# Mutating a minibinder against a HicB family antitoxin

The target was a bacterial HicB family antitoxin from a toxin-antitoxin system.

Target sequence: MMEHKGYLAHTEFDDEGNVFHGEVVNVRDVITFQGKTVEELRRAFQDSVEDYLTFCADRGEEPERPFAGRFTVRLSPEQHRRVVLAAEKAGKGIEKWMTKVVTQAAGSGTEGKSRKLSSQPLQPMRQTARRSS

Starting binder sequence: QEPLARDERELVLIDPETGRPIAIVMARRRPGGRYTFFVRAKDEARRERSRRLLLAAVRPDGTLDPALLRPQ

This is the structural model for those sequences.
């Protein structure tokens, strides 16, 4: 997944138009771009983020920060029921319960961070399984 | 015309089902005739609708669909 200044892009190939479509996915604002080659697509992504930041700065508005802590998931009705019941059983609101479960899963089963103690979390826990510390 | 150095402009995104404006879109024209777009979204429903319409508004040849994106 392409990354620029913390913003992440999701891309899909449009077979009908023979073109890649891209969008930034870790903010609520809509930022889209296109490219016919990987090189074009990467440049378009970087340019779209820079344009977004410049626009916000020119108008005195704060850009949305990447990883603002909000995203949407879609669940089947069965999955939704299980999540609601689990949160109730734990005595928590669904948001607080989800936060606990999701952060534990992101940090414990594949705990990416625990070389700890650098100037920031050492690395995303994307691929190394280690304990959070 | 003064090129503002970035060829930026504000466009109005039209919802074809209602015929009404749904968002103000900032568009920047790129070398090679491509566009980048963004919309400041205020809620998730409007974000999703705007996203779908923006993806449809750029034709495969890189031109804009005037039924979906219009000058203010």
């Amino acid at each position: 997944m392409m990354e620029h200044k913390g913003y992440l892009a999701h891309t899909e190939f449009d077979d009908e138009g023979n073109v890649f479509h891209g969008e930034v996915v870790n903010v609520r604002d809509v930022i889209t771009f296109q490219g016919k080659t990987v090189e074009e697509l990467r440049r378009a992504f970087q340019d779209s983020v820079e344009d977004y930041l410049t626009f916000c700065a020119d108008r005195g508005e704060e850009p949305e920060r990447p990883f603002a802590g909000r995203f949407t998931v879609r669940l089947s009705p069965e999955q939704h029921r299980r999540v609601v019941l689990a949160a109730e059983k734990a005595g928590k609101g669904i948001e607080k319960w989800m936060t606990k479960v999701v952060t534990q899963a992101a940090g414990s089963g594949t705990e990416g961070k625990s070389r700890k103690l650098s100037s920031q979390p050492l690395q995303p826990m994307r691929q190394t399984a280690r304990r959070s510390s | 015309q003064e090129p503002l150095a970035r060829d930026e402009r504000e466009l109005v995104l039209i919802d074809p089902e209602t015929g009404r404006p749904i968002a103000i879109v900032m568009a920047r024209r790129r070398p090679g005739g491509r566009y980048t777009f963004f919309v400041r979204a205020k809620d998730e429903a409007r974000r999703e609708r705007s996203r779908r319409l923006l993806l449809a508004a750029v034709r495969p040849d890189g031109t804009l669909d005037p039924a979906l994106l219009r000058p203010q």

Nothing was measured in a lab: every structure and outcome here is a computed prediction.

## Step 1: R51D

The predicted consequence of R51D was much weaker binding, so the starting design remained the running best. In the binder's second helix, Arg51 had formed a salt bridge with target Glu23 and rested against target Val30. The variant could not be placed reliably on the target. Aspartate is short and negative, so it probably traded attraction to Glu23 for repulsion.

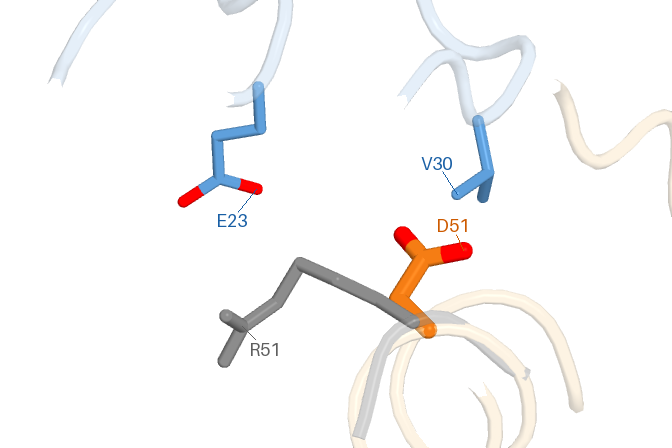
R51D laid onto the earlier design's pose, with the old side chain in gray, the new one in orange, and target Glu23 and Val30 in blue. The close-ups each come from a single predicted structure, whose polar contacts are dashed; a bond that most other predictions lack is treated as absent in the text.

## Step 2: E10Q

The binding outlook for E10Q was computed to be neutral, and the mutation was not kept. Glu10, on the binder's first strand, had made a salt bridge with target Arg59. Glutamine, similar in size but uncharged, only grazed that arginine, which suggests that this ion pair contributed little.

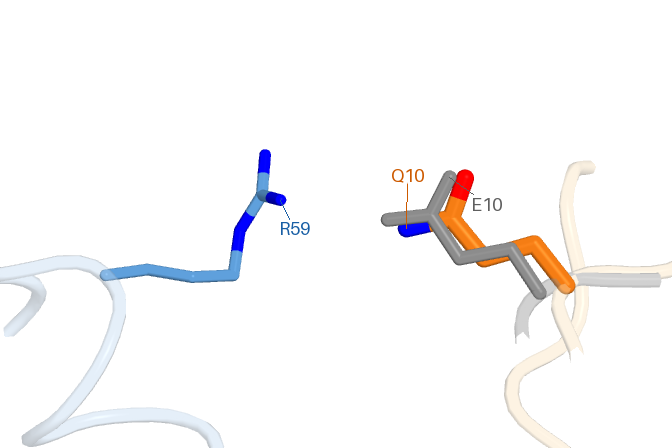
E10Q beside target Arg59.

## Step 3: G32S+T36S

The model indicated that G32S+T36S strengthened the interface, and this variant became the running best. In a binder loop, Gly32 had made no lasting target contact, whereas Ser32 hydrogen-bonded to target Glu40. On the binder's third strand, Thr36 had leaned on target Ser48 and hydrogen-bonded to target Asp51; the smaller Ser36 hydrogen-bonded to Ser48 instead. This step alone could not divide the credit between the mutations.

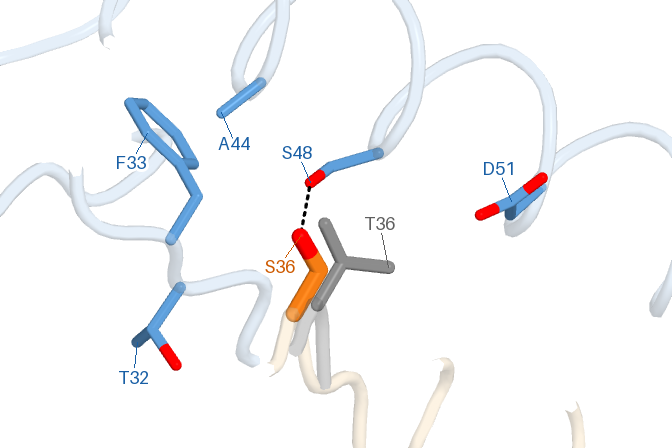
T36S among target Thr32, Phe33, Ala44, Ser48 and Asp51.

## Step 4: D43S

The D43S variant was expected to bind far more tightly than the running best, and replaced it. Binder loop residue 43 only brushed target Arg28 before and after, so its own contacts did not explain the gain. Elsewhere, binder Arg30 gained a hydrogen bond to target Ser48, binder Arg34 a salt bridge with target Glu40, and binder Ser36 contact with target Phe33. Removing a negative charge may also have suited this largely acidic site.

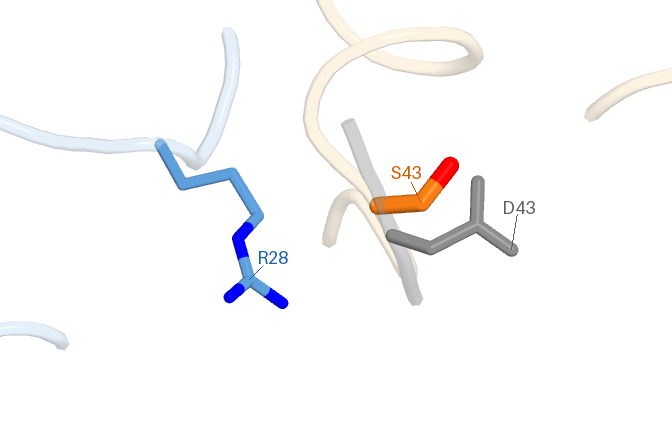
D43S near target Arg28.

## Step 5: R34A

R34A resulted in stronger predicted binding and was carried forward. On the binder's third strand, Arg34 had lain against target Gln34 and Lys36, pairing with target Glu40 but sitting close to the lysine's positive charge. Ala34 kept only the Gln34 contact. Binder Arg30 took over the salt bridge to Glu40 and gave up one with target Asp51. Relief of repulsion from Lys36 is a plausible reason for the gain.

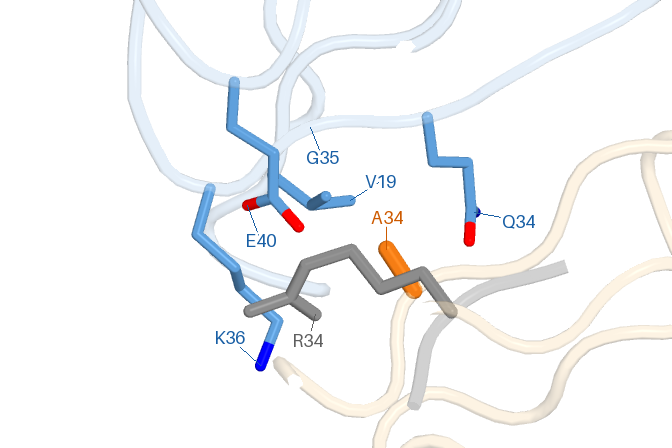
R34A with target Val19, Gln34, Gly35, Lys36 and Glu40.

## Step 6: A34T+F37Y

For A34T+F37Y, the modelled binding outlook was strongly negative, and neither mutation was kept. Both third-strand positions of the binder held their contacts: Thr34 touched target Gln34, and Tyr37 preserved the backbone pairing with target Thr32, adding another hydrogen bond to it. Binder Arg30 lost its salt bridge with target Glu40. These modest changes did not explain so large a drop, and neither mutation could be blamed alone.

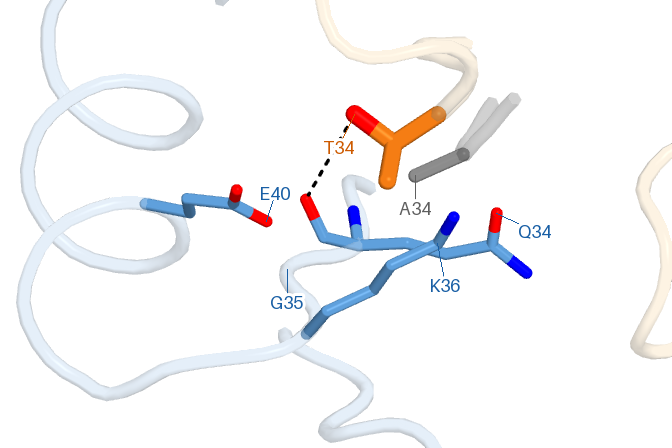
A34T with target Gln34, Gly35, Lys36 and Glu40.

## Step 7: F38Y

According to the model, F38Y greatly weakened the interface, so the running best stood. Phe38, on the binder's third strand, had nestled among target Ile31, Asp51, Tyr52 and Phe55. Tyr38 made only glancing contact with target Val30 and Tyr52, and binder Arg40 lost its contact with Phe55. This mostly hydrophobic patch probably could not accommodate the added hydroxyl, which needs both room and a hydrogen-bond partner.

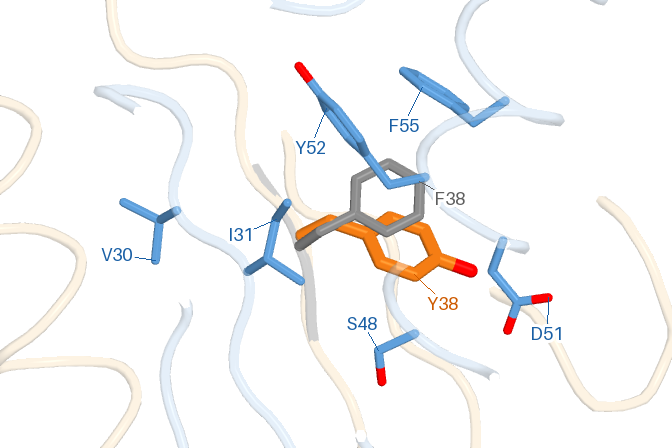
F38Y among target Val30, Ile31, Ser48, Asp51, Tyr52 and Phe55.

## Step 8: E8D+A41V

The E8D+A41V variant was predicted to bind less tightly than the running best and was set aside. Both mutations lay in binder loops. Asp8, like Glu8, left a negative charge near target Asp51. Ala41 had touched target Arg28 and made backbone hydrogen bonds with it and with target Asp29. Val41 touched both residues but lost the bond to Arg28. The extra bulk may have disturbed the loop, although the effects of the two mutations were not separated.

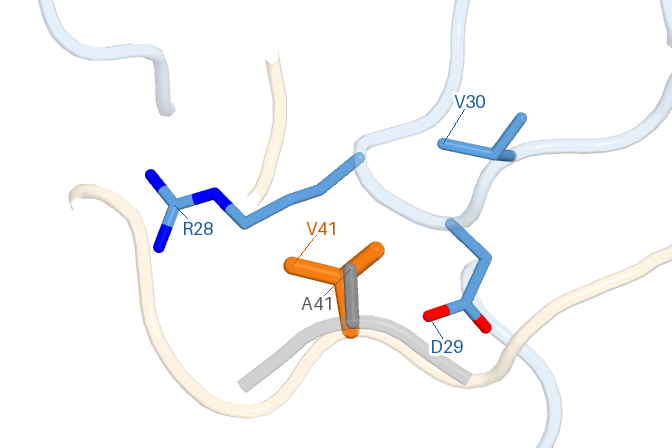
A41V beside target Arg28, Asp29 and Val30.

## Step 9: R40D

The computed consequence of R40D was a large loss of binding, and arginine was retained. From the loop after the binder's third strand, Arg40 had formed salt bridges with target Asp29 and Glu61, lain against target Phe55 and Cys56, and hydrogen-bonded to the backbone of target Glu62. Asp40 held no stable contact, and the binder adopted a different pose. A short acid presumably supplied neither the reach nor the charge needed here.

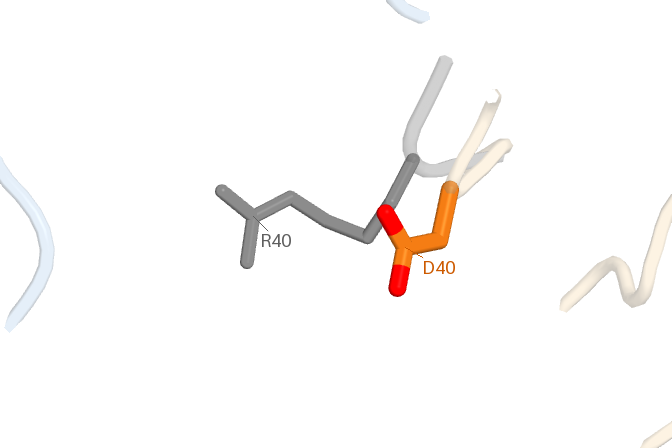
R40D with the old binder laid onto the new pose, where no target residue is close enough to be drawn.

## Step 10: R30G

The predicted binding outlook for R30G was about neutral, leaving the running best unchanged. On the binder's second strand, Arg30 had paired with target Glu40 and Asp47 and touched target Ala44, but it also sat near positive target Arg43. Gly30 gave up all of this, while binder Ser32 and Val39 gained target contacts. Those gains, along with relief from repulsion, may have offset the lost salt bridges.

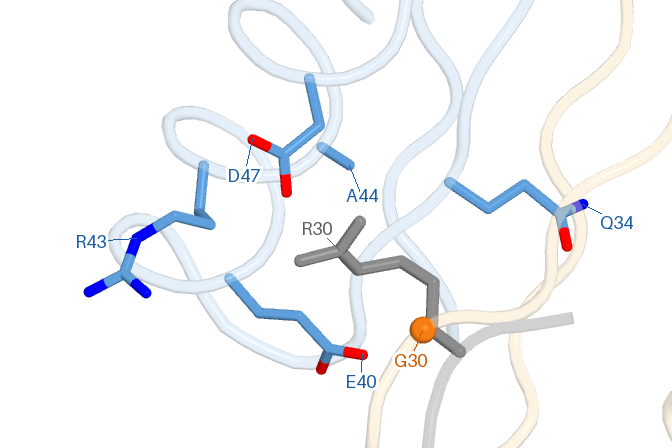
R30G with target Gln34, Glu40, Arg43, Ala44 and Asp47.

## Step 11: S36T

The model judged that S36T sharply weakened the interface, so serine stayed. Either residue at this third-strand position of the binder touched target Phe33, but with threonine, neighbouring binder Tyr35 lost a backbone hydrogen bond to target Gln34. The extra methyl group may have crowded the paired strands. By reversing one mutation from step 3, this step showed that Ser36 mattered in its own right, at least in the running best.

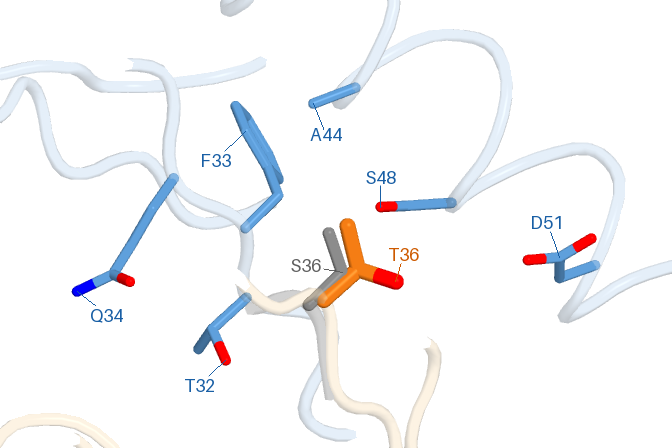
S36T among target Thr32, Phe33, Gln34, Ala44, Ser48 and Asp51.

## Step 12: F37I

The F37I variant was expected to bind much less tightly than the running best and was dropped. Binder Ile37 kept the backbone pairing that Phe37 had made with target Thr32, while binder Arg30 and Ser32 lost their salt bridge and hydrogen bond to target Glu40. Because position 37 met the target through its backbone, its side chain may have acted indirectly, by shaping the binder's third strand.

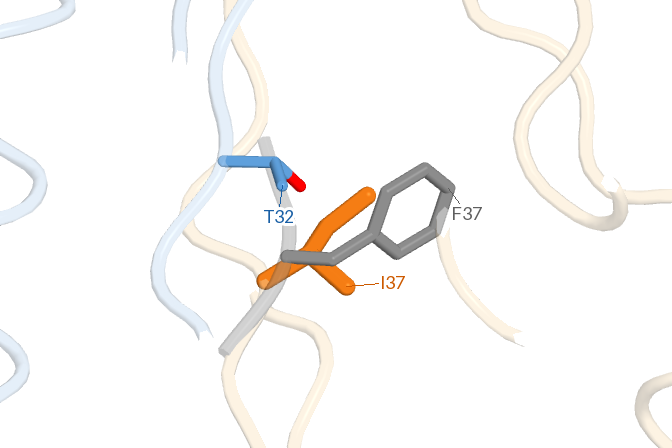
F37I opposite target Thr32.

## Step 13: F37V

F37V led to far weaker predicted binding and was not carried forward. Binder Val37 also kept the backbone pairing with target Thr32 and added a hydrogen bond to it. However, binder Tyr35 lost a hydrogen bond to target Gln34, and binder Arg30 its salt bridge with target Glu40. Valine and isoleucine both branch at the beta carbon, a shape that usually suits strands but seemed a poor substitute for phenylalanine here.

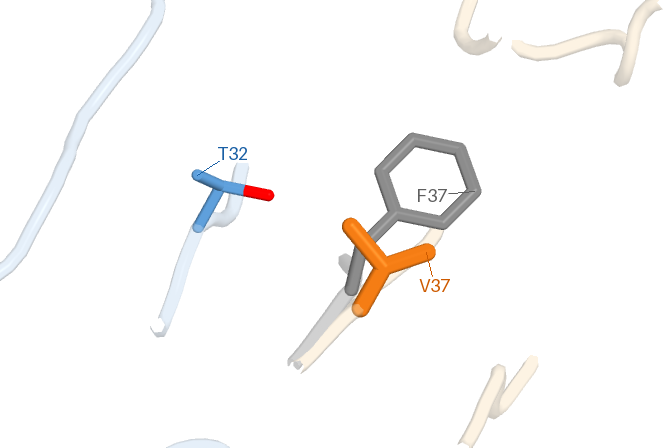
F37V opposite target Thr32.

## Step 14: R30I

The computed binding outlook for R30I was strongly negative, and the running best held. Of the arginine's target contacts, binder Ile30 retained only Ala44. The pose shifted, separating binder Ser36, Phe38 and Arg40 from target Phe33, Asp51 and Phe55, respectively. Since glycine had been tolerated here, lost charge was unlikely to be the whole cause. More probably, a branched hydrophobic side chain fitted badly against this charged target helix.

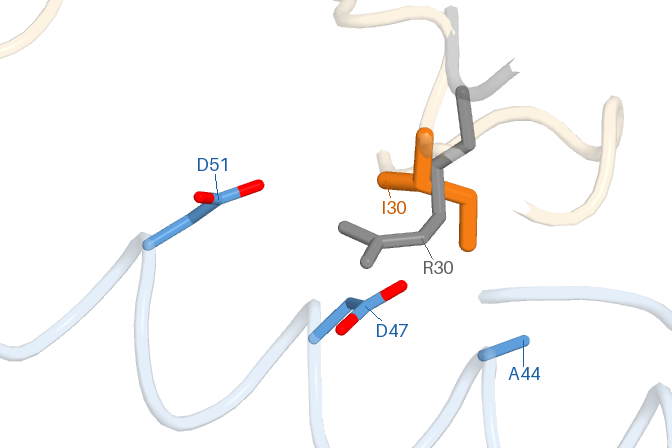
R30I with the old binder laid onto the new pose, near target Ala44, Asp47 and Asp51.

## Step 15: A34V+F37L

In the model, A34V+F37L left the interface about as strong as before, and the pair was not adopted. Binder Val34 kept the contact with target Gln34 and also reached target Lys36. Binder Leu37 maintained the backbone pairing with target Thr32 and added a hydrogen bond to it. Leucine, like phenylalanine, lacks a beta branch, which may explain why this variant fared better than F37I or F37V, although Val34 could have masked a cost.

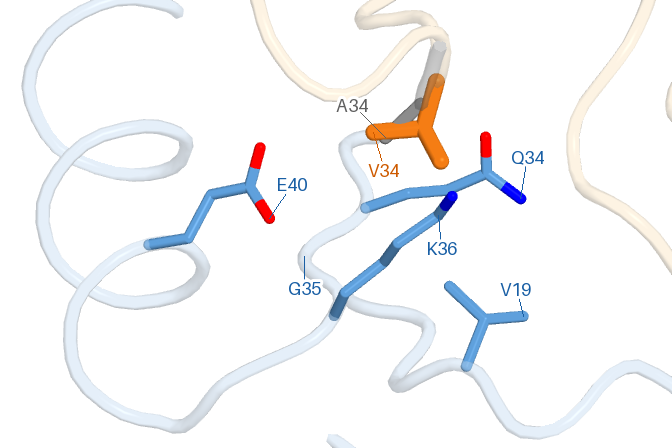
A34V with target Val19, Gln34, Gly35, Lys36 and Glu40.

## Step 16: A41W

The A41W variant was predicted to bind less tightly than the running best, so alanine remained. Like valine in step 8, tryptophan in this binder loop lay against target Arg28 and Asp29 but lost the backbone hydrogen bond with Arg28. Binder Tyr35 also lost a hydrogen bond to target Gln34. A small side chain here probably let the loop sit closer to the target.

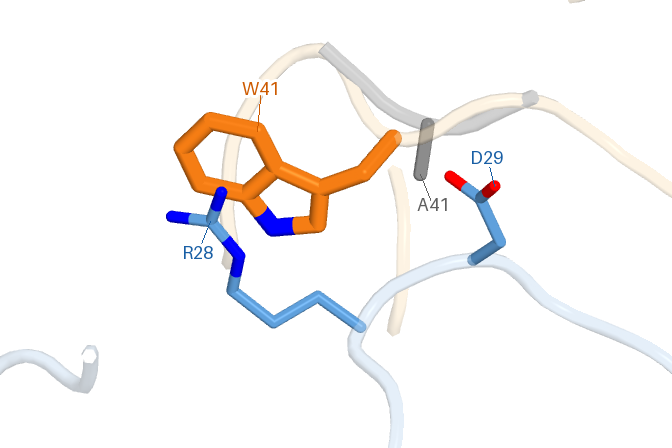
A41W beside target Arg28 and Asp29.

## The final design: G32S+R34A+T36S+D43S

The overall best was the variant from step 5. Its interface was modelled with confidence, and its predicted binding was far stronger than that of the starting design.

Final binder sequence: QEPLARDERELVLIDPETGRPIAIVMARRRPSGAYSFFVRAKSEARRERSRRLLLAAVRPDGTLDPALLRPQ

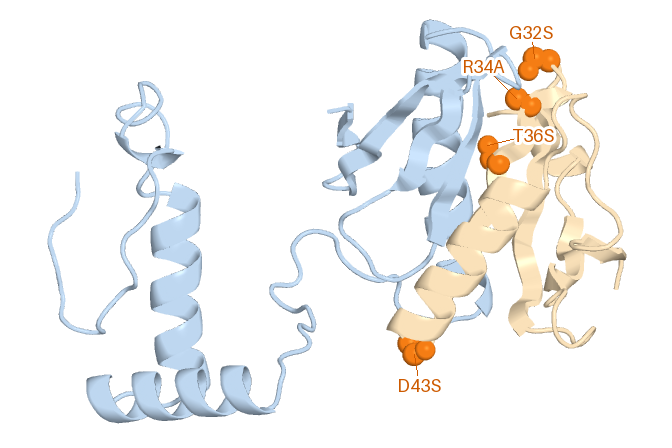
The whole final complex, with the target in pale blue, the binder in pale orange, and side chains that differ from the start as orange spheres.

## What this target wants from a binder

The predictions favored a binder strand whose residues 35, 37 and 39 paired backbone to backbone with target Gln34, Thr32 and Val30. Around it, they favored Phe38 in the patch formed by target Ile31, Tyr52 and Phe55, Arg40 reaching target Asp29 and Glu61, and Arg51 facing target Glu23. Adding a hydroxyl at binder position 38, or placing aspartate at 40 or 51, carried a large predicted cost.

Small side chains were favored at several binder positions: serine over threonine at 36, serine over aspartate at 43, alanine over arginine at 34, and alanine over tryptophan at 41. Binder Ser32 was carried along but never tested alone. Position 37 did well with phenylalanine, and leucine was tolerated alongside Val34.

The predictions argued against the beta-branched residues tried at binder positions 30, 36 and 37. They also valued salt bridges unequally: those of binder Glu10 and Arg30 could be given up with little change in predicted binding.